The binder covers a surface built around one helix of its target, a carrier domain-containing protein from Chloroflexota. Hydrophobic side chains line this helix and a nearby loop, with polar and acidic residues around them.

Target sequence: MDRTKELTNFVESELAKGRKSNIKPDDDLLSEGIIDSLGILQLVSFIEEKFNIQVDDEDVVLENFQSIASLNNFLSAK

The starting design is a 72-residue minibinder: QEDFLLAILKEAAKKILKEANEEGEEEEGEVLYAPPGDLYYYFDSYFKRTGIPSPRIIEKFFRVIRRAIKEL

The predicted pose of the binder on its target:
């Protein structure tokens, strides 16, 4: 719900650092170069700290981190 | 499959080590020769500076990163 806005804000401000704005929920984060491998690790840390949700090794898959929408769906299932 | 997580960890480890090596060559050049204990301390400091504050996450990824580096 409001996790989409928090996820988008974090990605835009901390990971993309002004290189990309108005990231849409369905934008492909990896293929569009919005985030890289360090960005995935920072995103995992943000999720665990901000939302108090544990991200397991098996959860770190392309399908979950492909877009803001995919990530929000994964978190909603936790 | 599990290849995505492994690729992410290997790429991150290579990037962190290359940055340390380049800084060491110009500023004091000792980071890459450090034993595994010093390497862990270096990664811990790096993650704290880049906003990865959870010790549990750092410990988990360090173990995987350490294995990935050894296989290089």
């Amino acid at each position: 719900m409001d996790r989409t806005k928090e996820l988008t804000n974090f990605v835009e401000s901390e990971l993309a650092k002004g290189r990309k704005s108005n990231i849409k929920p369905d934008d492909d984060l990896l293929s569009e170069g919005i985030i890289d491998s360090l960005g995935i690790l920072q995103l995992v840390s943000f999720i665990e700290e901000k939302f108090n949700i544990q991200v397991d090794d098996e959860d770190v898959v392309l399908e979950n981190f492909q877009s803001i929408a995919s990530l929000n769906n994964f978190l909603s299932a936790k | 499959q599990e290849d995505f997580l492994l690729a992410i960890l290997k790429e991150a480890a290579k990037k962190i080590l290359k940055e340390a090596n380049e800084e060491g060559e110009e500023e004091e050049g000792e980071v890459l020769y450090a034993p595994p204990g010093d390497l862990y301390y270096y990664f811990d400091s790096y993650f704290k500076r880049t906003g990865i504050p959870s010790p549990r996450i750092i410990e988990k990824f360090f173990r995987v990163i350490r294995r990935a580096i050894k296989e290089l």

At the outset, the binder's first helix lies against target S37, L38, I40 and L41 and reaches V60 to L62. Its third and fourth helices, with the loop between them, meet target Q42, V44, S45 and D57. All structures and binding effects here are computed predictions, not measurements. Each step makes replacements in the parent, the best design so far.

## Step 1: K15G

With K15G, the design is about as likely to bind as its parent, by the model. The first-helix lysine forms a salt bridge with target D36 and rests against L38, while glycine keeps neither contact. That suggests the bridge is dispensable. The parent stays.

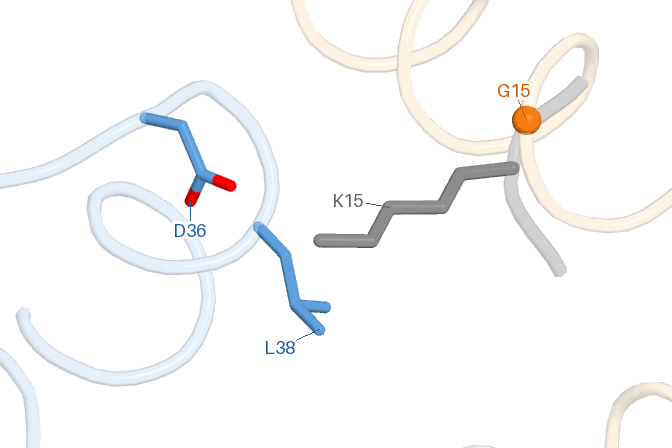
K15G beside target D36 and L38, with the old side chain gray, the new one orange and target residues blue. Dashes in these pictures mark polar contacts in a single prediction; some don't hold up in repeat predictions, and the text doesn't count them.

## Step 2: E11L, P53N and I57H

Together, E11L, P53N and I57H make predicted binding far less likely and are dropped. In the parent, binder E11 meets target S37, loop residue P53 grazes S45, and fourth-helix I57 touches V44. The variant cannot be placed reliably on the target, so contacts cannot identify the cause.

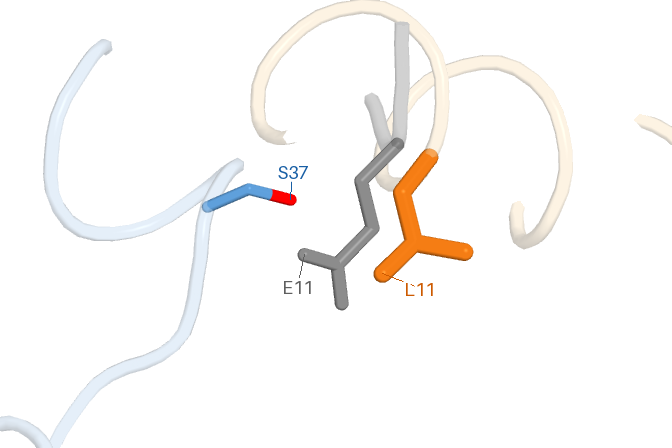
E11L near target S37, with the variant laid onto the parent's pose.

## Step 3: T50L and P53T

The pair T50L and P53T is more likely to bind, by the model. At the end of the third helix, leucine keeps the backbone hydrogen bond to target Q42 and adds packing against L38 and Q42. In the loop, threonine hydrogen-bonds to target E49 and makes a backbone hydrogen bond to S45, which proline only brushed.

Either could help, since leucine offers more nonpolar surface and threonine has hydrogen-bond donors that proline lacks. Both carry forward.

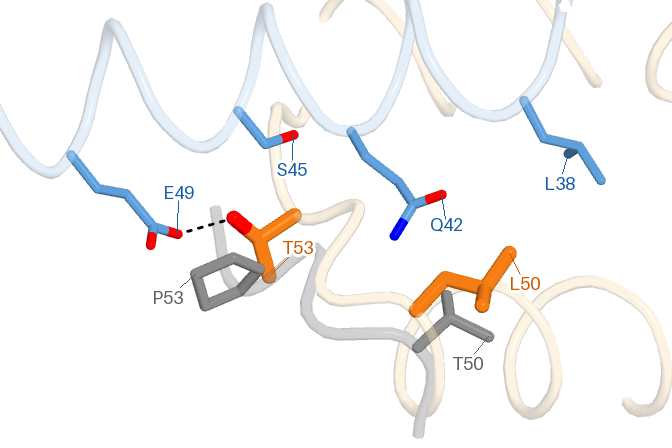
T50L and P53T with target L38, Q42, S45 and E49.

## Step 4: I8V

I8V leaves the modelled chance of binding about the same. Valine is one carbon smaller, yet it reaches the same target residues from the first helix: S37, I40 and L41. The parent keeps isoleucine.

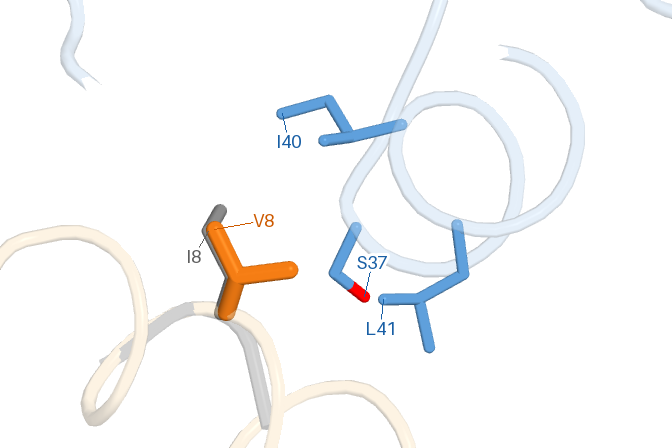
I8V facing target S37, I40 and L41.

## Step 5: L5R and R56I

By the model, a design with L5R and R56I is far less likely to bind, and it is discarded. The parent's L5 lies against target D57 and V60, while its fourth-helix R56 forms salt bridges with E48 and D57 and hydrogen-bonds to the V55 backbone. No dependable pose emerges for the variant. Putting a charge beside nonpolar V60 may be costly, but neither replacement is tested alone.

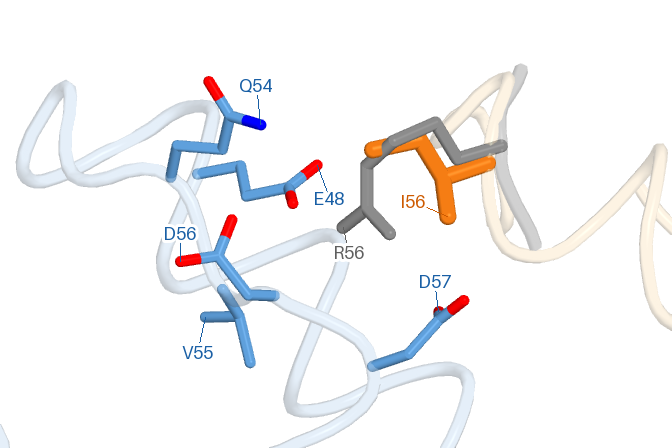
R56I with target E48 and Q54 through D57.

## Step 6: S54N and R56S

Combining S54N with R56S makes binding neither more nor less likely in the model. Asparagine preserves the binder loop's hydrogen bond to target E48. Serine at 56 gives up the arginine's salt bridges and hydrogen bond and only skims target D57. Nonpolar contacts also shift, with binder Y46 gaining target L38, and may compensate. Neither replacement is kept.

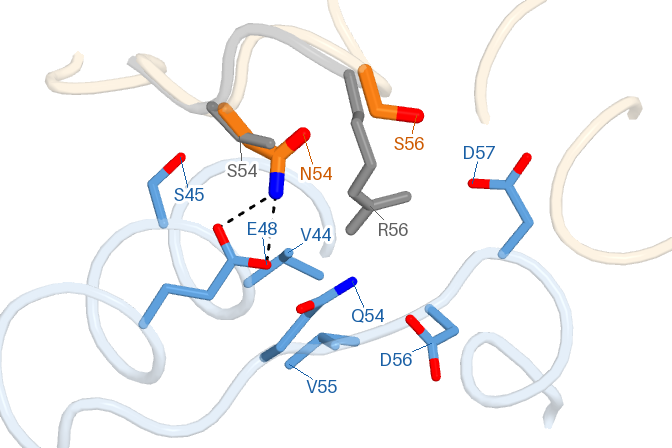
S54N and R56S among target residues including E48, V55 and D57.

## Step 7: L5F and S54N

Predicted binding is about equally likely with L5F and S54N, so the parent stands. Phenylalanine touches target D57 and V60 as leucine does, suggesting room for a larger hydrophobe. Binder N54 retains the bond to target E48, though binder T53 loses its backbone bond to S45.

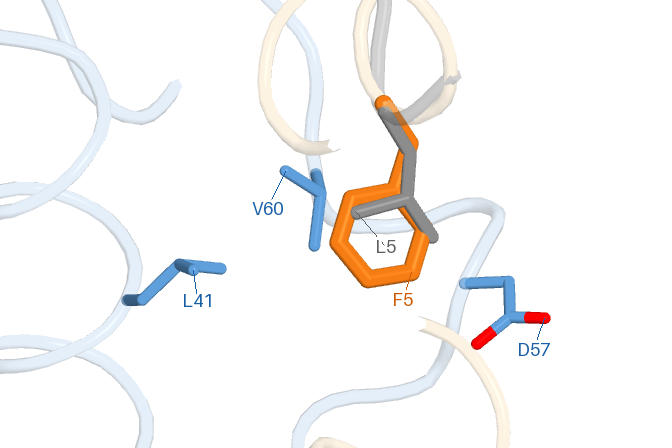
L5F near target L41, D57 and V60.

## Step 8: S54N

On its own, S54N hardly alters how likely the design is to bind, by the model. Asparagine hydrogen-bonds to target E48, like serine, and adds packing with V44 and E48. Binder R56 loses its salt bridge to target D57, perhaps offsetting that gain. Serine stays.

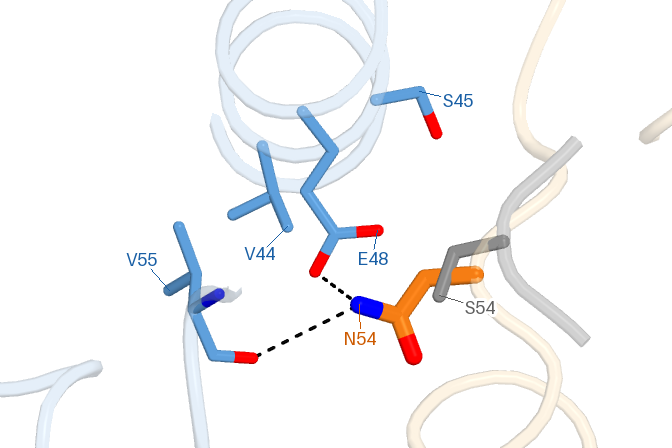
S54N with target V44, S45, E48 and V55.

## Step 9: I8V and P35G

The model finds I8V with P35G about as likely to bind as the parent. Valine again covers target S37, I40 and L41, and binder loop position 35 has no lasting target contact as either residue. The pair is set aside.

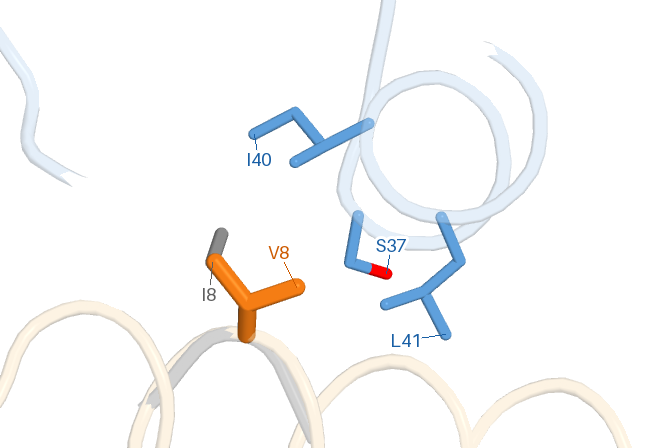
I8V alongside target S37, I40 and L41.

## Step 10: E2L

E2L brings no real change in the predicted likelihood of binding. Near the binder's N-terminus, leucine touches target D57, whereas glutamate has no steady partner. A hydrophobe probably gains little from a charged neighbor, and the parent is retained.

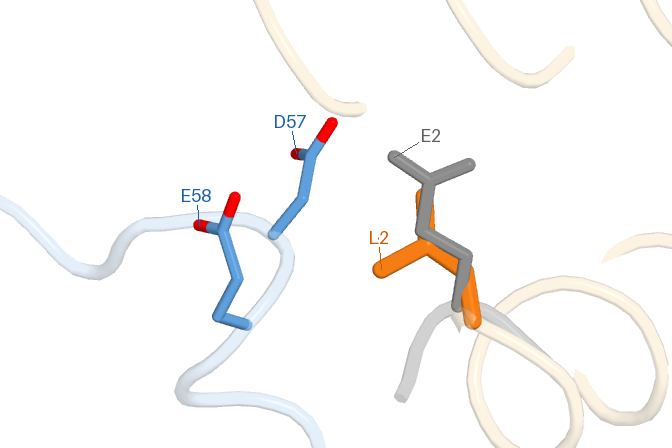
E2L near target D57 and E58.

## Step 11: K15Q and I57V

With K15Q and I57V, the design is more likely to bind, by the model, and becomes the parent. Glutamine gives up the salt bridge to target D36 but stays against L38. Valine settles against target L41, V44 and S45, where the parent's isoleucine only grazes the first two.

Nearby, binder S54 gains a backbone hydrogen bond to target E49, and binder K60 bonds to the V55 backbone, although some contacts with S37 and D57 disappear. The smaller valine may let the fourth helix sit closer, but its effect is not separated from glutamine's.

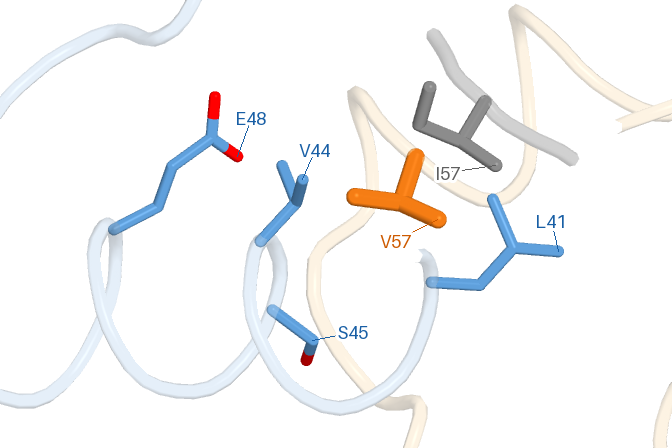
I57V with target L41, V44, S45 and E48.

## Step 12: F47L, L50Y and I52L

F47L, L50Y and I52L leave the design less likely to bind in the model and are not kept. Binder position 47 loses a faint contact with target L41. Tyrosine retains target L38 and the backbone bond to Q42 but loses the packing against Q42, while binder L52 keeps isoleucine's partners, L41 and Q42. Elsewhere, binder I16 and V57 lose target L38 and L41 respectively, suggesting a looser hydrophobic fit.

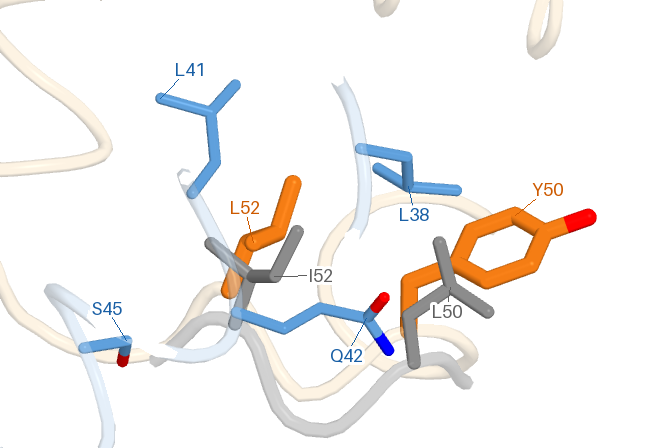
L50Y and I52L with target L38, L41, Q42 and S45.

## Step 13: Q1S, I8V and E25G

Binding becomes more likely, by the model, with Q1S, I8V and E25G, and all three carry forward. The terminal serine brushes target V60 and V61, where glutamine has no stable contact. Valine keeps the same partners, and loop position 25 stays out of the interface. I8V alone was neutral in an earlier parent, and these contacts do not explain the gain.

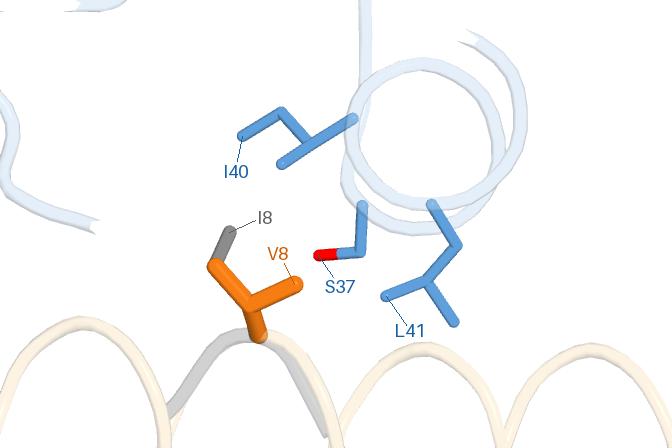
I8V next to target S37, I40 and L41.

## Step 14: I69A

After I69A, modelled binding is about as likely as before. Neither side chain engages the target from this spot late in the fourth helix. The parent is unchanged.

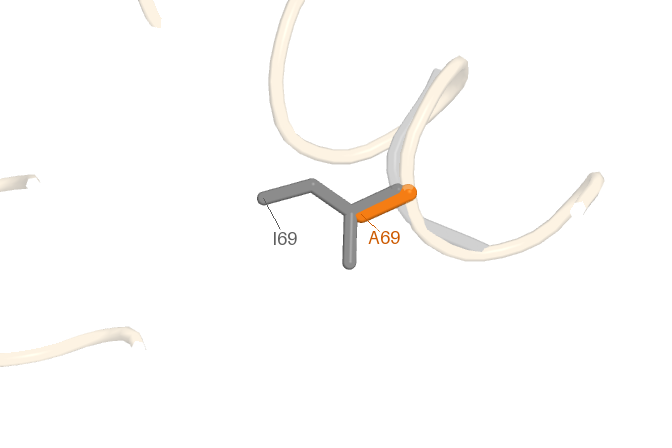
I69A, with no target residue close enough to draw.

## Step 15: L9I

L9I makes the design more likely to bind, by the model, and joins the parent. Isoleucine touches target L41 more lightly than leucine does, while binder A12 gains contact with target S37. The different branching may adjust how the first helix sits, since the direct contact does not account for the result.

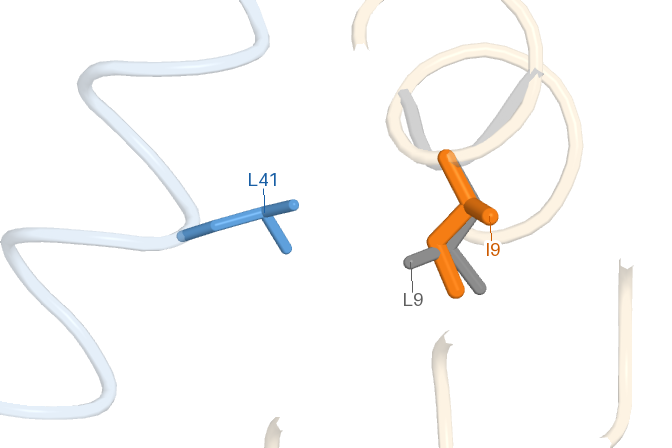
L9I beside target L41.

## Step 16: S54N and F61A

A variant carrying S54N and F61A is far less likely to bind, by the model, and is rejected. Asparagine keeps the hydrogen bond to target E48 but loses serine's backbone bonds to S45 and E49. Alanine removes a light touch on target L41, and binder R56 loses its salt bridge to target D56.

S54N was neutral earlier, which casts suspicion on losing F61, whose ring may support the binder's fold. However, this parent's serine has more partners to lose, so either replacement could matter.

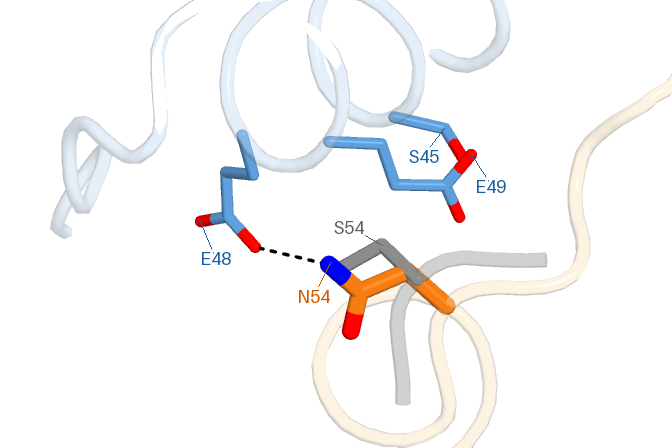
S54N with target S45, E48 and E49.

## What the target wants

The overall best design comes from step 15 and carries Q1S, I8V, L9I, K15Q, E25G, T50L, P53T and I57V. By the model, it is far more likely to bind than the starting design.

Final sequence: SEDFLLAVIKEAAKQILKEANEEGGEEEGEVLYAPPGDLYYYFDSYFKRLGITSPRVIEKFFRVIRRAIKEL

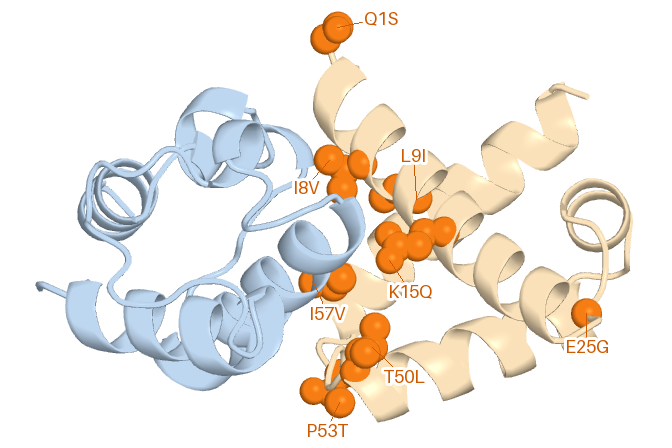
The final complex, with the target pale blue, the binder pale orange and side chains that differ from the start as orange spheres.

The predictions favor nonpolar cover for the target's hydrophobic patch. Binder F4 and L5 lie over the region around target V60, binder V8 meets I40 and L41, and binder A12, I16, Y46 and L50 surround L38. Compact branched side chains at binder positions 52 and 57 complete the cover of target L41 and V44.

Along the polar edge, the favored design uses small hydrogen-bonding residues, T53 and S54, against target S45, E48 and E49. Its positive R56, K60 and R63 face target E48, D56 and D57, although individual salt bridges can be expendable.

The predictions argue against the combinations that put a charge at binder position 5, histidine at 57, tyrosine at 50 or alanine at 61, though none of these is tested alone. They favor a snug hydrophobic center bordered by a loop that hydrogen-bonds to the target helix.